Q: The target is a bacterial ChrR Cupin-like domain-containing protein: MTKPHKEFISLDMNEGWASPPGYPSSIQQKILASDIDEERKTGSRTRLLRFDPGAFTTAPFVHDHWEEVYLVSGDLTVGNDENGNGGEAFGAPTYACRPPAVYHGPFKSNEGCVLYEIHYYEDSVSKP

The starting minibinder is: NLNNAKGKISDEQAEEMMRKAVKILEKYGVKEEDFQLYKELWKKYKDKKSVSEIFNLAYEELMARLAAQ

Here is the predicted structure of the unmutated complex.
């Protein structure tokens, strides 16, 4: 089914958090709307991604969908080593747009952060 | 800035990453032989740039080649 219509809804920031596959428990997502099907390579997902203070990942990510990311609050470091050291730090607001196949990360947040993210496959319904 | 500079990966690990990237890009017209571009840039830059920087250079070059066709 498609994503439901939602007309200005309040978000409960205390519920609906879970770590995505491959992320530590200190990094959690809250899915706002999704009809993504990663097996069929269709649809899209809008989520919040939250890092606890000091949370970091250790390896770059890659995926076969587009990803757009907006740093809503806090800080994000890109390119830390496997121990969470180094990299280039950014503060809110900051934006990234990643086509499929582009390796990115790892990521760290020193003070904690919230990212607004949109994941999507190109519109296969319009089939060029 | 060098992503993963202290944790540099082996040539074999880099090749696996290259294959994954090329596999993802096949639906956009990238072909198996384009894997060679990743290998060439890896060889040229593995001691000078981070893993992500090298792979992004290869990605940008592939997209430029596809756009020129």
């Amino acid at each position: 089914m498609t994503k439901p219509h939602k007309e200005f809804i309040s978000l409960d920031m205390n519920e609906g958090w879970a770590s995505p596959p491959g992320y530590p428990s200190s990094i959690q997502q809250k899915i706002l709307a999704s009809d993504i099907d990663e097996e069929r390579k269709t649809g899209s997902r809008t989520r919040l991604l939250r890092f606890d203070p000091g949370a970091f990942t250790t390896a770059p990510f890659v995926h076969d969908h587009w990803e757009e990311v907006y740093l809503v609050s806090g800080d994000l470091t890109v390119g830390n080593d496997e121990n969470g050291n180094g990299g280039e730090a950014f503060g809110a607001p900051t934006y990234a747009c990643r086509p499929p196949a582009v390796y990115h990360g790892p990521f760290k947040s020193n003070e904690g952060c919230v990212l607004y993210e949109i994941h999507y496959y190109e519109d296969s319904v319009s089939k060029p | 800035n060098l992503n993963n500079a202290k944790g540099k990966i082996s040539d074999e690990q880099a090749e696996e990453m290259m294959r994954k990237a090329v596999k993802i890009l096949e639906k956009y017209g990238v072909k198996e032989e384009d894997f060679q571009l990743y290998k060439e840039l890896w060889k040229k830059y593995k001691d000078k740039k981070s893993v992500s920087e090298i792979f992004n250079l290869a990605y940008e070059e592939l997209m430029a080649r596809l756009a020129a066709q």

A: All structures and binding outcomes here are computed predictions, not measurements.

Q: Binder Ala21, in helix 1, grazes target Ala101 and Tyr103. Would a mutant with threonine in place of Ala21 bind less well than the starting baseline?

A: Yes, less well, the prediction says. No reliable pose emerges, perhaps because a branched side chain crowds this spot.

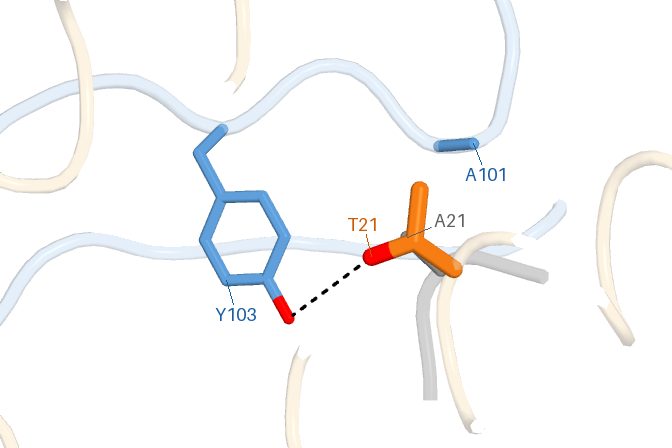
Threonine (orange) in place of Ala21 (gray), with target Ala101 and Tyr103 (blue). Only one of the repeated predictions is pictured each time, with dashes for its possible hydrogen bonds; the description keeps to bonds found in a majority of the models.

Q: Binder Met17, in helix 1, packs against target Tyr103 and makes a backbone hydrogen bond to it, while the binder's loop residue Asn3 has no steady contact. Would histidine in place of Asn3 and valine in place of Met17 make binding worse or better?

A: Worse, as modelled, with no dependable pose. Losing methionine's packing is the likelier cause, but this pair cannot separate the mutations.

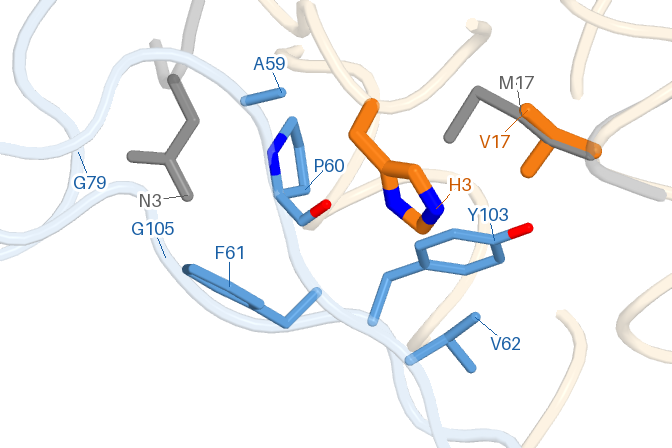
Histidine in place of Asn3 and valine in place of Met17, overlaid on the baseline pose near target Pro60 and Tyr103.

Q: Binder Asn56, in helix 3, brushes target Val102 and Tyr103. With phenylalanine in place of Asn56 and isoleucine in place of Met17, does binding go down?

A: Yes, predicted binding goes down, and the binder's placement becomes uncertain. Either mutation could disturb the fit around target Tyr103.

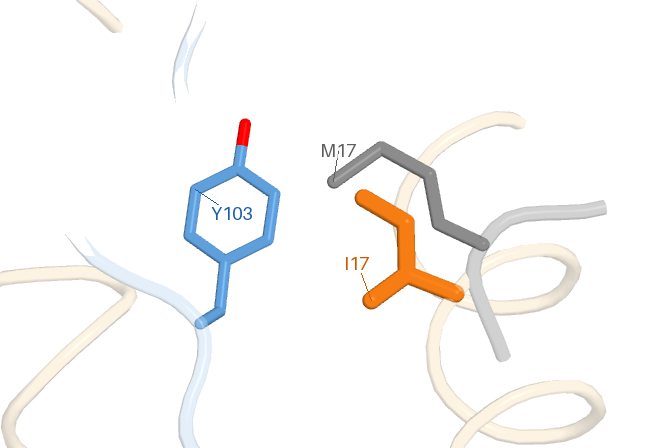
Isoleucine in place of Met17, with target Tyr103.

Q: Binder Tyr28, in helix 1, rests on target Pro100 and Glu122. Would a mutant with isoleucine in place of Tyr28 and phenylalanine in place of Met17 bind less well?

A: Yes, it is expected to, and it finds no convincing pose. Two packing residues change together, so neither takes the blame alone.

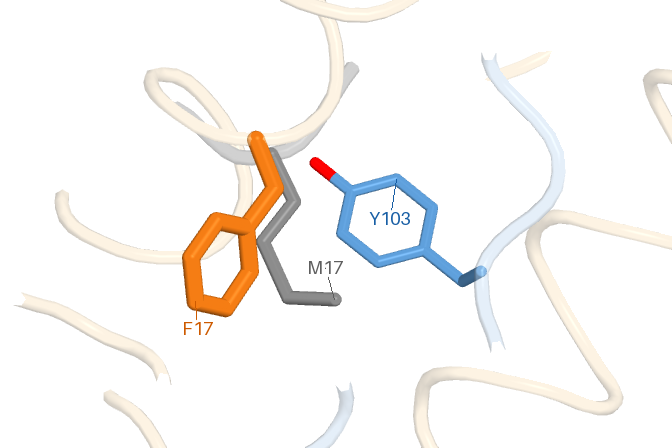
Phenylalanine in place of Met17, with target Tyr103.

Q: The binder's loop residues Leu2 and Lys6 have no lasting target contact. Would serine in place of Leu2 and arginine in place of Lys6 hurt or help?

A: Neither, by prediction. The new residues also lack steady contacts, which probably explains it.

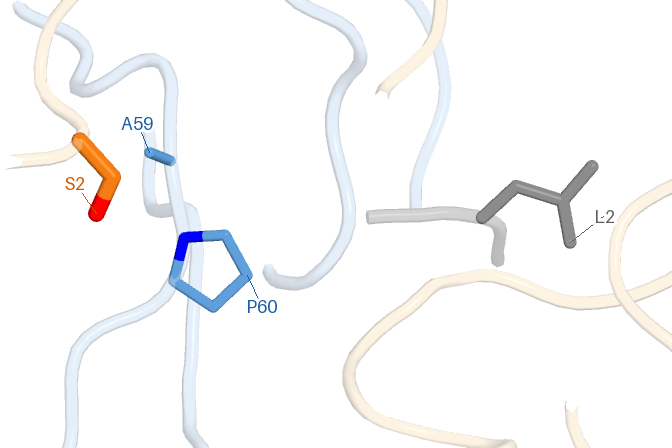
Serine in place of Leu2 near target Ala59 and Pro60, with the old binder overlaid on the new pose.

Q: With methionine in place of Asn3, another unengaged binder residue, does binding drop?

A: No, computed binding stays level. Met3 packs against target Pro106, but a contact from a possibly mobile loop may be worth little.

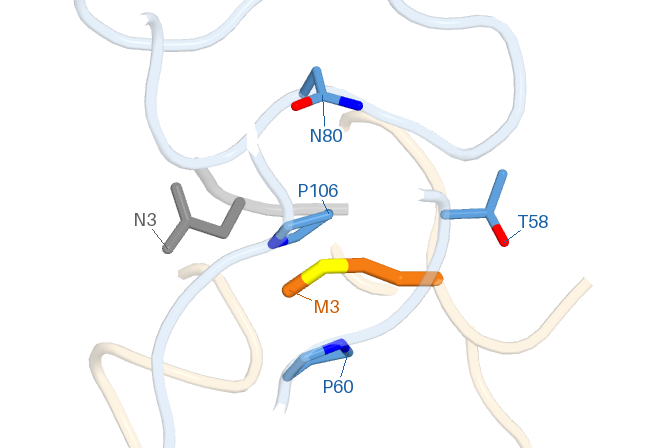
Methionine in place of Asn3 near target Pro60 and Pro106, with the old binder overlaid on the new pose.

Q: Would phenylalanine in place of Lys6, which has no regular partner on the target, weaken binding?

A: No, it should bind about as well, according to the model. The pose shifts and the ring meets target Pro60 and Pro106, with no evident benefit. The start remains the baseline.

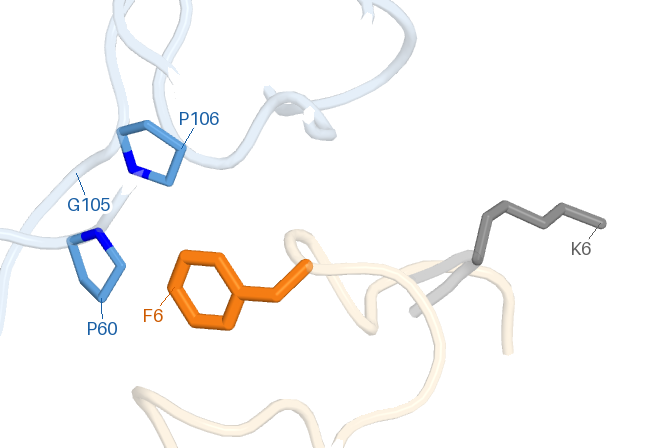
Phenylalanine in place of Lys6 near target Pro60 and Pro106, with the old binder overlaid on the new pose.

Q: Binder Lys27, in helix 1, just reaches target Asp64. Would arginine in place of Lys27 make binding worse or better?

A: Better, as predicted, and this becomes the baseline. The pose shifts: Arg27 skims target Lys41, Tyr121, Glu122 and Val125, while binder Tyr28 stops packing against Glu122. Arginine's broad, charged tip may suit this patch, though such light contacts explain little.

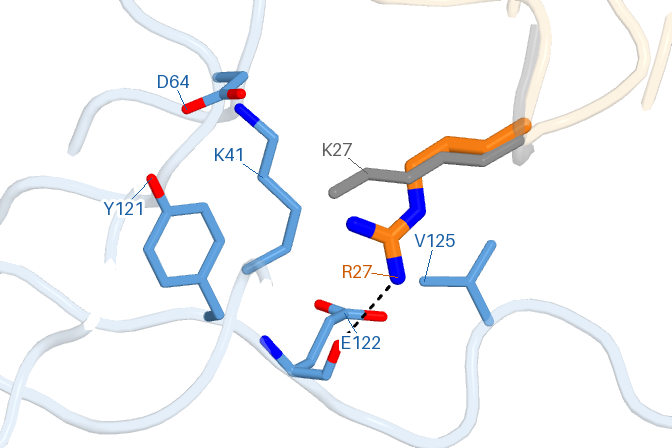
Arginine in place of Lys27, with target Lys41, Asp64, Tyr121, Glu122 and Val125.

Q: Binder Tyr28 still lies against target Pro100. With lysine in place of Tyr28, does binding fall?

A: Yes, modelled binding falls. In a shifted pose, Lys28 forms a salt bridge with target Glu122 but gives up the Pro100 packing. A ring against proline may be worth more than a charge pair competing with water.

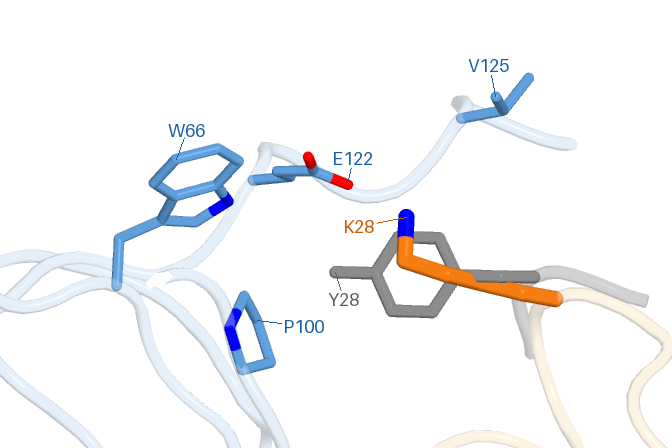
Lysine in place of Tyr28, with target Pro100 and Glu122.

Q: Would the binder do less well with serine in place of Asn56, which lightly touches target Val102 and Tyr103?

A: No, it is predicted to bind better, and Ser56 joins the baseline. Serine only grazes Val102, but the pose shifts and binder Ser52 gains a hydrogen bond to the backbone of target Tyr103. A smaller residue may let helix 3 settle more comfortably.

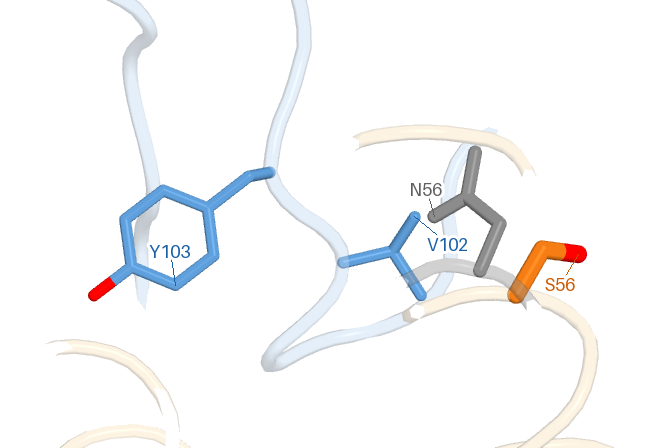
Serine in place of Asn56, with target Val102 and Tyr103.

Q: Binder Val51, in helix 3, makes only glancing contact with target Tyr103. Would isoleucine in place of Val51 weaken or strengthen binding?

A: It strengthens computed binding and is carried forward. Ile51 packs against Tyr103, its extra carbon plausibly filling a gap. As the pose adjusts, binder Phe55 gains packing with target Val102, and binder Tyr59 with target Pro100.

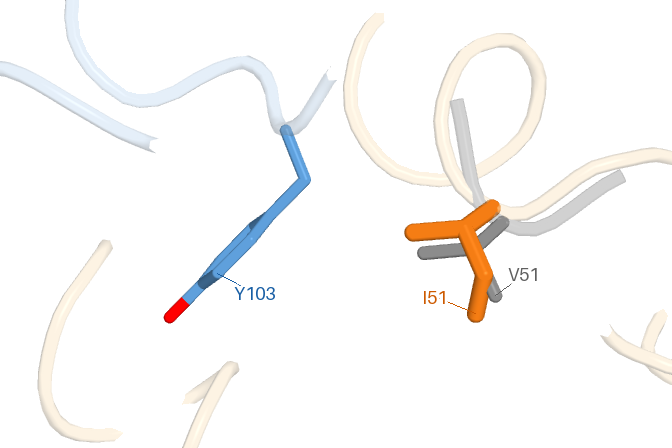
Isoleucine in place of Val51, with target Tyr103.

Q: Binder Tyr28 sits on target Pro100, and binder Ser56 brushes target Val102. With histidine in place of Tyr28 and alanine in place of Ser56, does binding go down?

A: No, predicted binding goes up, and both enter the baseline. His28 only skims Pro100, Ala56 packs against Val102, and binder Lys8 gains a hydrogen bond to the backbone of target Gly79. Small, nonpolar, helix-friendly alanine may suit valine, but neither mutation is tested alone.

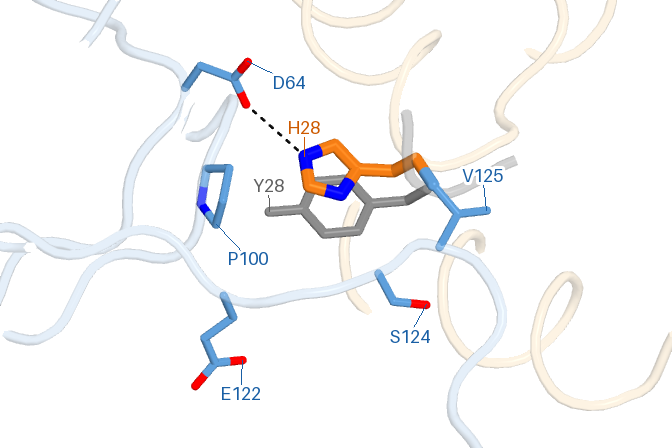
Histidine in place of Tyr28, with target Asp64, Pro100 and Glu122.

Q: Binder Met17 now packs against target Pro60 and Tyr103, keeping its backbone hydrogen bond. Would a mutant with just valine in place of Met17 bind less well?

A: Yes, far less well in the prediction, with no trustworthy pose. Short, branched valine probably cannot match methionine's reach, and it favors helices less.

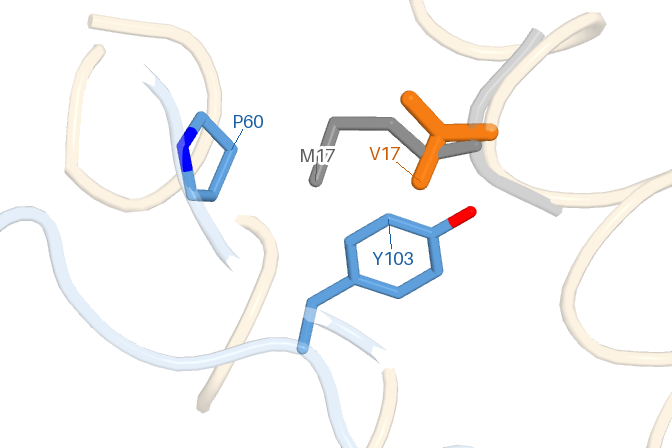
Valine in place of Met17, with target Pro60 and Tyr103.

Q: Binder Ile24, in helix 1, nestles against target Val62, Asp64 and Ala101. Would glutamine in place of Ile24, together with tryptophan in place of Met17, make binding worse or better?

A: Far worse, as modelled. The binder adopts a different pose, with Trp17 on target Pro100 and Ala101, and Gln24 against target Tyr103, hydrogen bonding to its backbone. Bulk at 17, polarity at 24 or both may spoil the original fit.

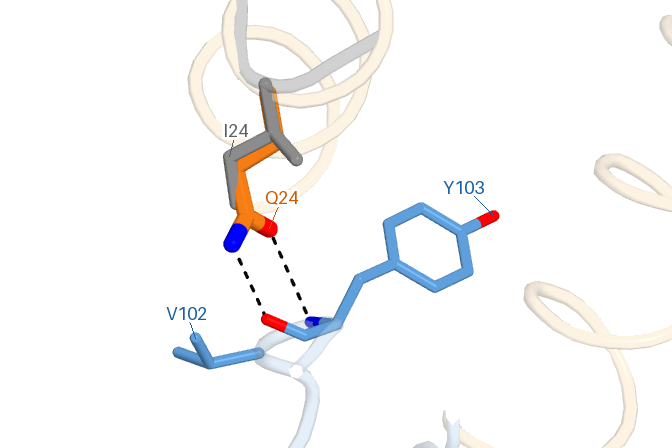
Glutamine in place of Ile24 near target Val102 and Tyr103, with the old binder overlaid on the new pose.

Q: Binder Tyr59, in helix 3, lies against target Trp66, Pro99 and Pro100. With methionine in place of Tyr59, does binding drop?

A: Yes, predicted binding drops sharply. Met59 packs against target Pro99 and Val102 in a shifted pose. Binder Ser52 regains its hydrogen bond to target Tyr103, but binder Lys8 loses its own, and binder Phe55 and Ala56 lose their Val102 packing. The tryptophan and prolines probably prefer a flat ring.

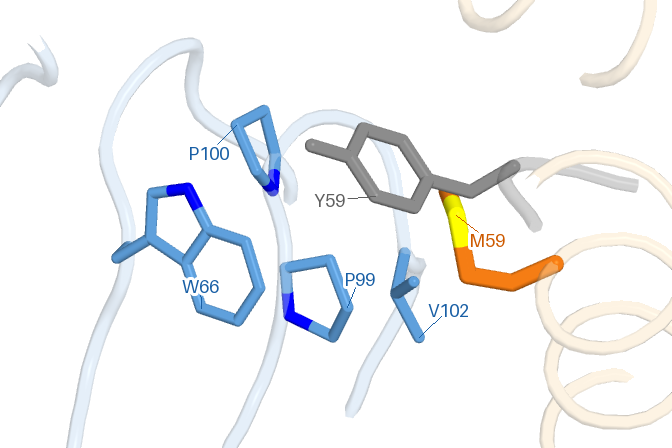
Methionine in place of Tyr59, with target Trp66, Pro99, Pro100 and Val102.

Q: Would a mutant with tyrosine in place of Ile24, beside target Val62, Asp64 and Ala101, bind less well?

A: Yes, much weaker binding is expected. The binder sits differently, with Tyr24 against target Tyr103 and His104 and hydrogen bonded to the backbone of target Gly105. The ring may not fit isoleucine's niche.

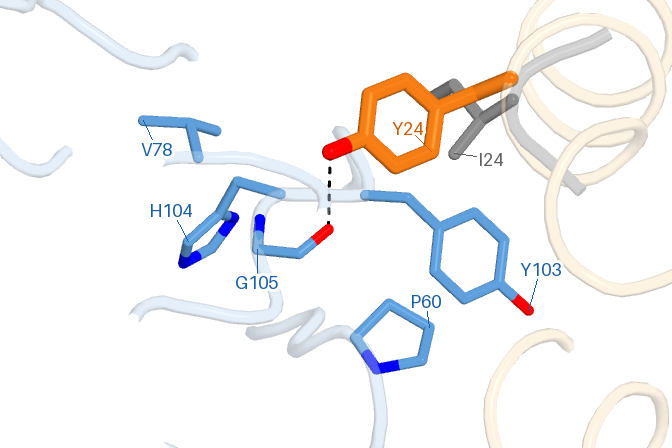
Tyrosine in place of Ile24 near target Tyr103, His104 and Gly105, with the old binder overlaid on the new pose.

Q: In the baseline, binder Ser52 of helix 3 only grazes target Val102 and Tyr103. Would phenylalanine in place of Ser52 hurt or help?

A: It greatly hurts computed binding. Phe52 packs against target Pro60 and Tyr103, but the pose shifts, costing the binder its Lys8 hydrogen bond and the packing of Phe55 and Ala56 against target Val102. The ring may wedge helix 3 away.

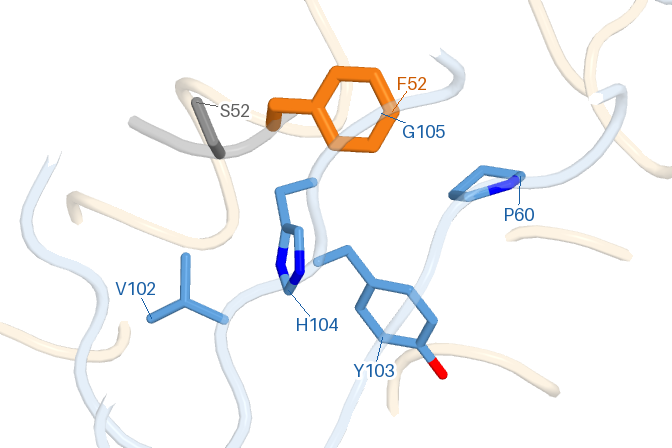
Phenylalanine in place of Ser52, with target Pro60, Val102 and Tyr103.

Q: Binder Asn3 now brushes target Val78, Gly79 and Glu88, and binder Ile24 keeps its packing. With tyrosine in place of Asn3 and histidine in place of Ile24, does binding fall?

A: Yes, predicted binding falls steeply, leaving no clear pose. The other mutants at 24 make losing isoleucine the likelier cause, though Tyr3 may contribute.

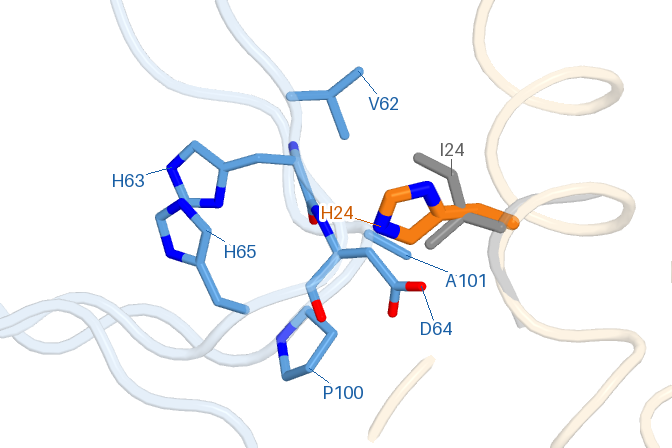
Histidine in place of Ile24, overlaid on the baseline pose near target Val62, Asp64 and Ala101.

Q: Which design ranks best overall?

A: The one with arginine in place of Lys27, histidine in place of Tyr28, isoleucine in place of Val51 and alanine in place of Asn56. It is predicted to bind far better than the start, with a confidently modelled interface.

Its sequence is: NLNNAKGKISDEQAEEMMRKAVKILERHGVKEEDFQLYKELWKKYKDKKSISEIFALAYEELMARLAAQ

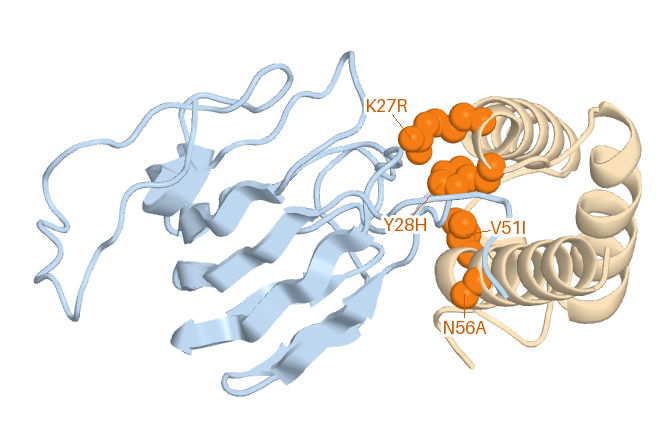
The final complex, with the target pale blue, the binder pale orange and side chains that differ from the start as orange spheres.

Q: What does this target want from a binder?

A: The predictions favor close, mostly nonpolar packing around the target's loop from Pro99 to Tyr103. On binder helix 1, that means long, flexible Met17 against target Pro60 and Tyr103, and compact, hydrophobic Ile24 against target Val62, Asp64 and Ala101. Binder Lys20, Leu25 and Arg27 add packing with target Val62, Ala101 and Lys41 respectively, while binder Lys8 hydrogen bonds to the backbone of target Gly79.

On binder helix 3, they favor hydrophobic Ile51 and Phe55 against target Tyr103, a small residue at 56 beside target Val102, and aromatic Tyr59 against target Trp66, Pro99 and Pro100.

They disfavor threonine at binder position 21, lysine at 28, a bulky ring at 24 or 52, and giving up Met17 or Tyr59. Extra contacts from loop positions 3 and 6 bring no clear predicted gain, and a new contact can be a poor trade when it displaces the central packing.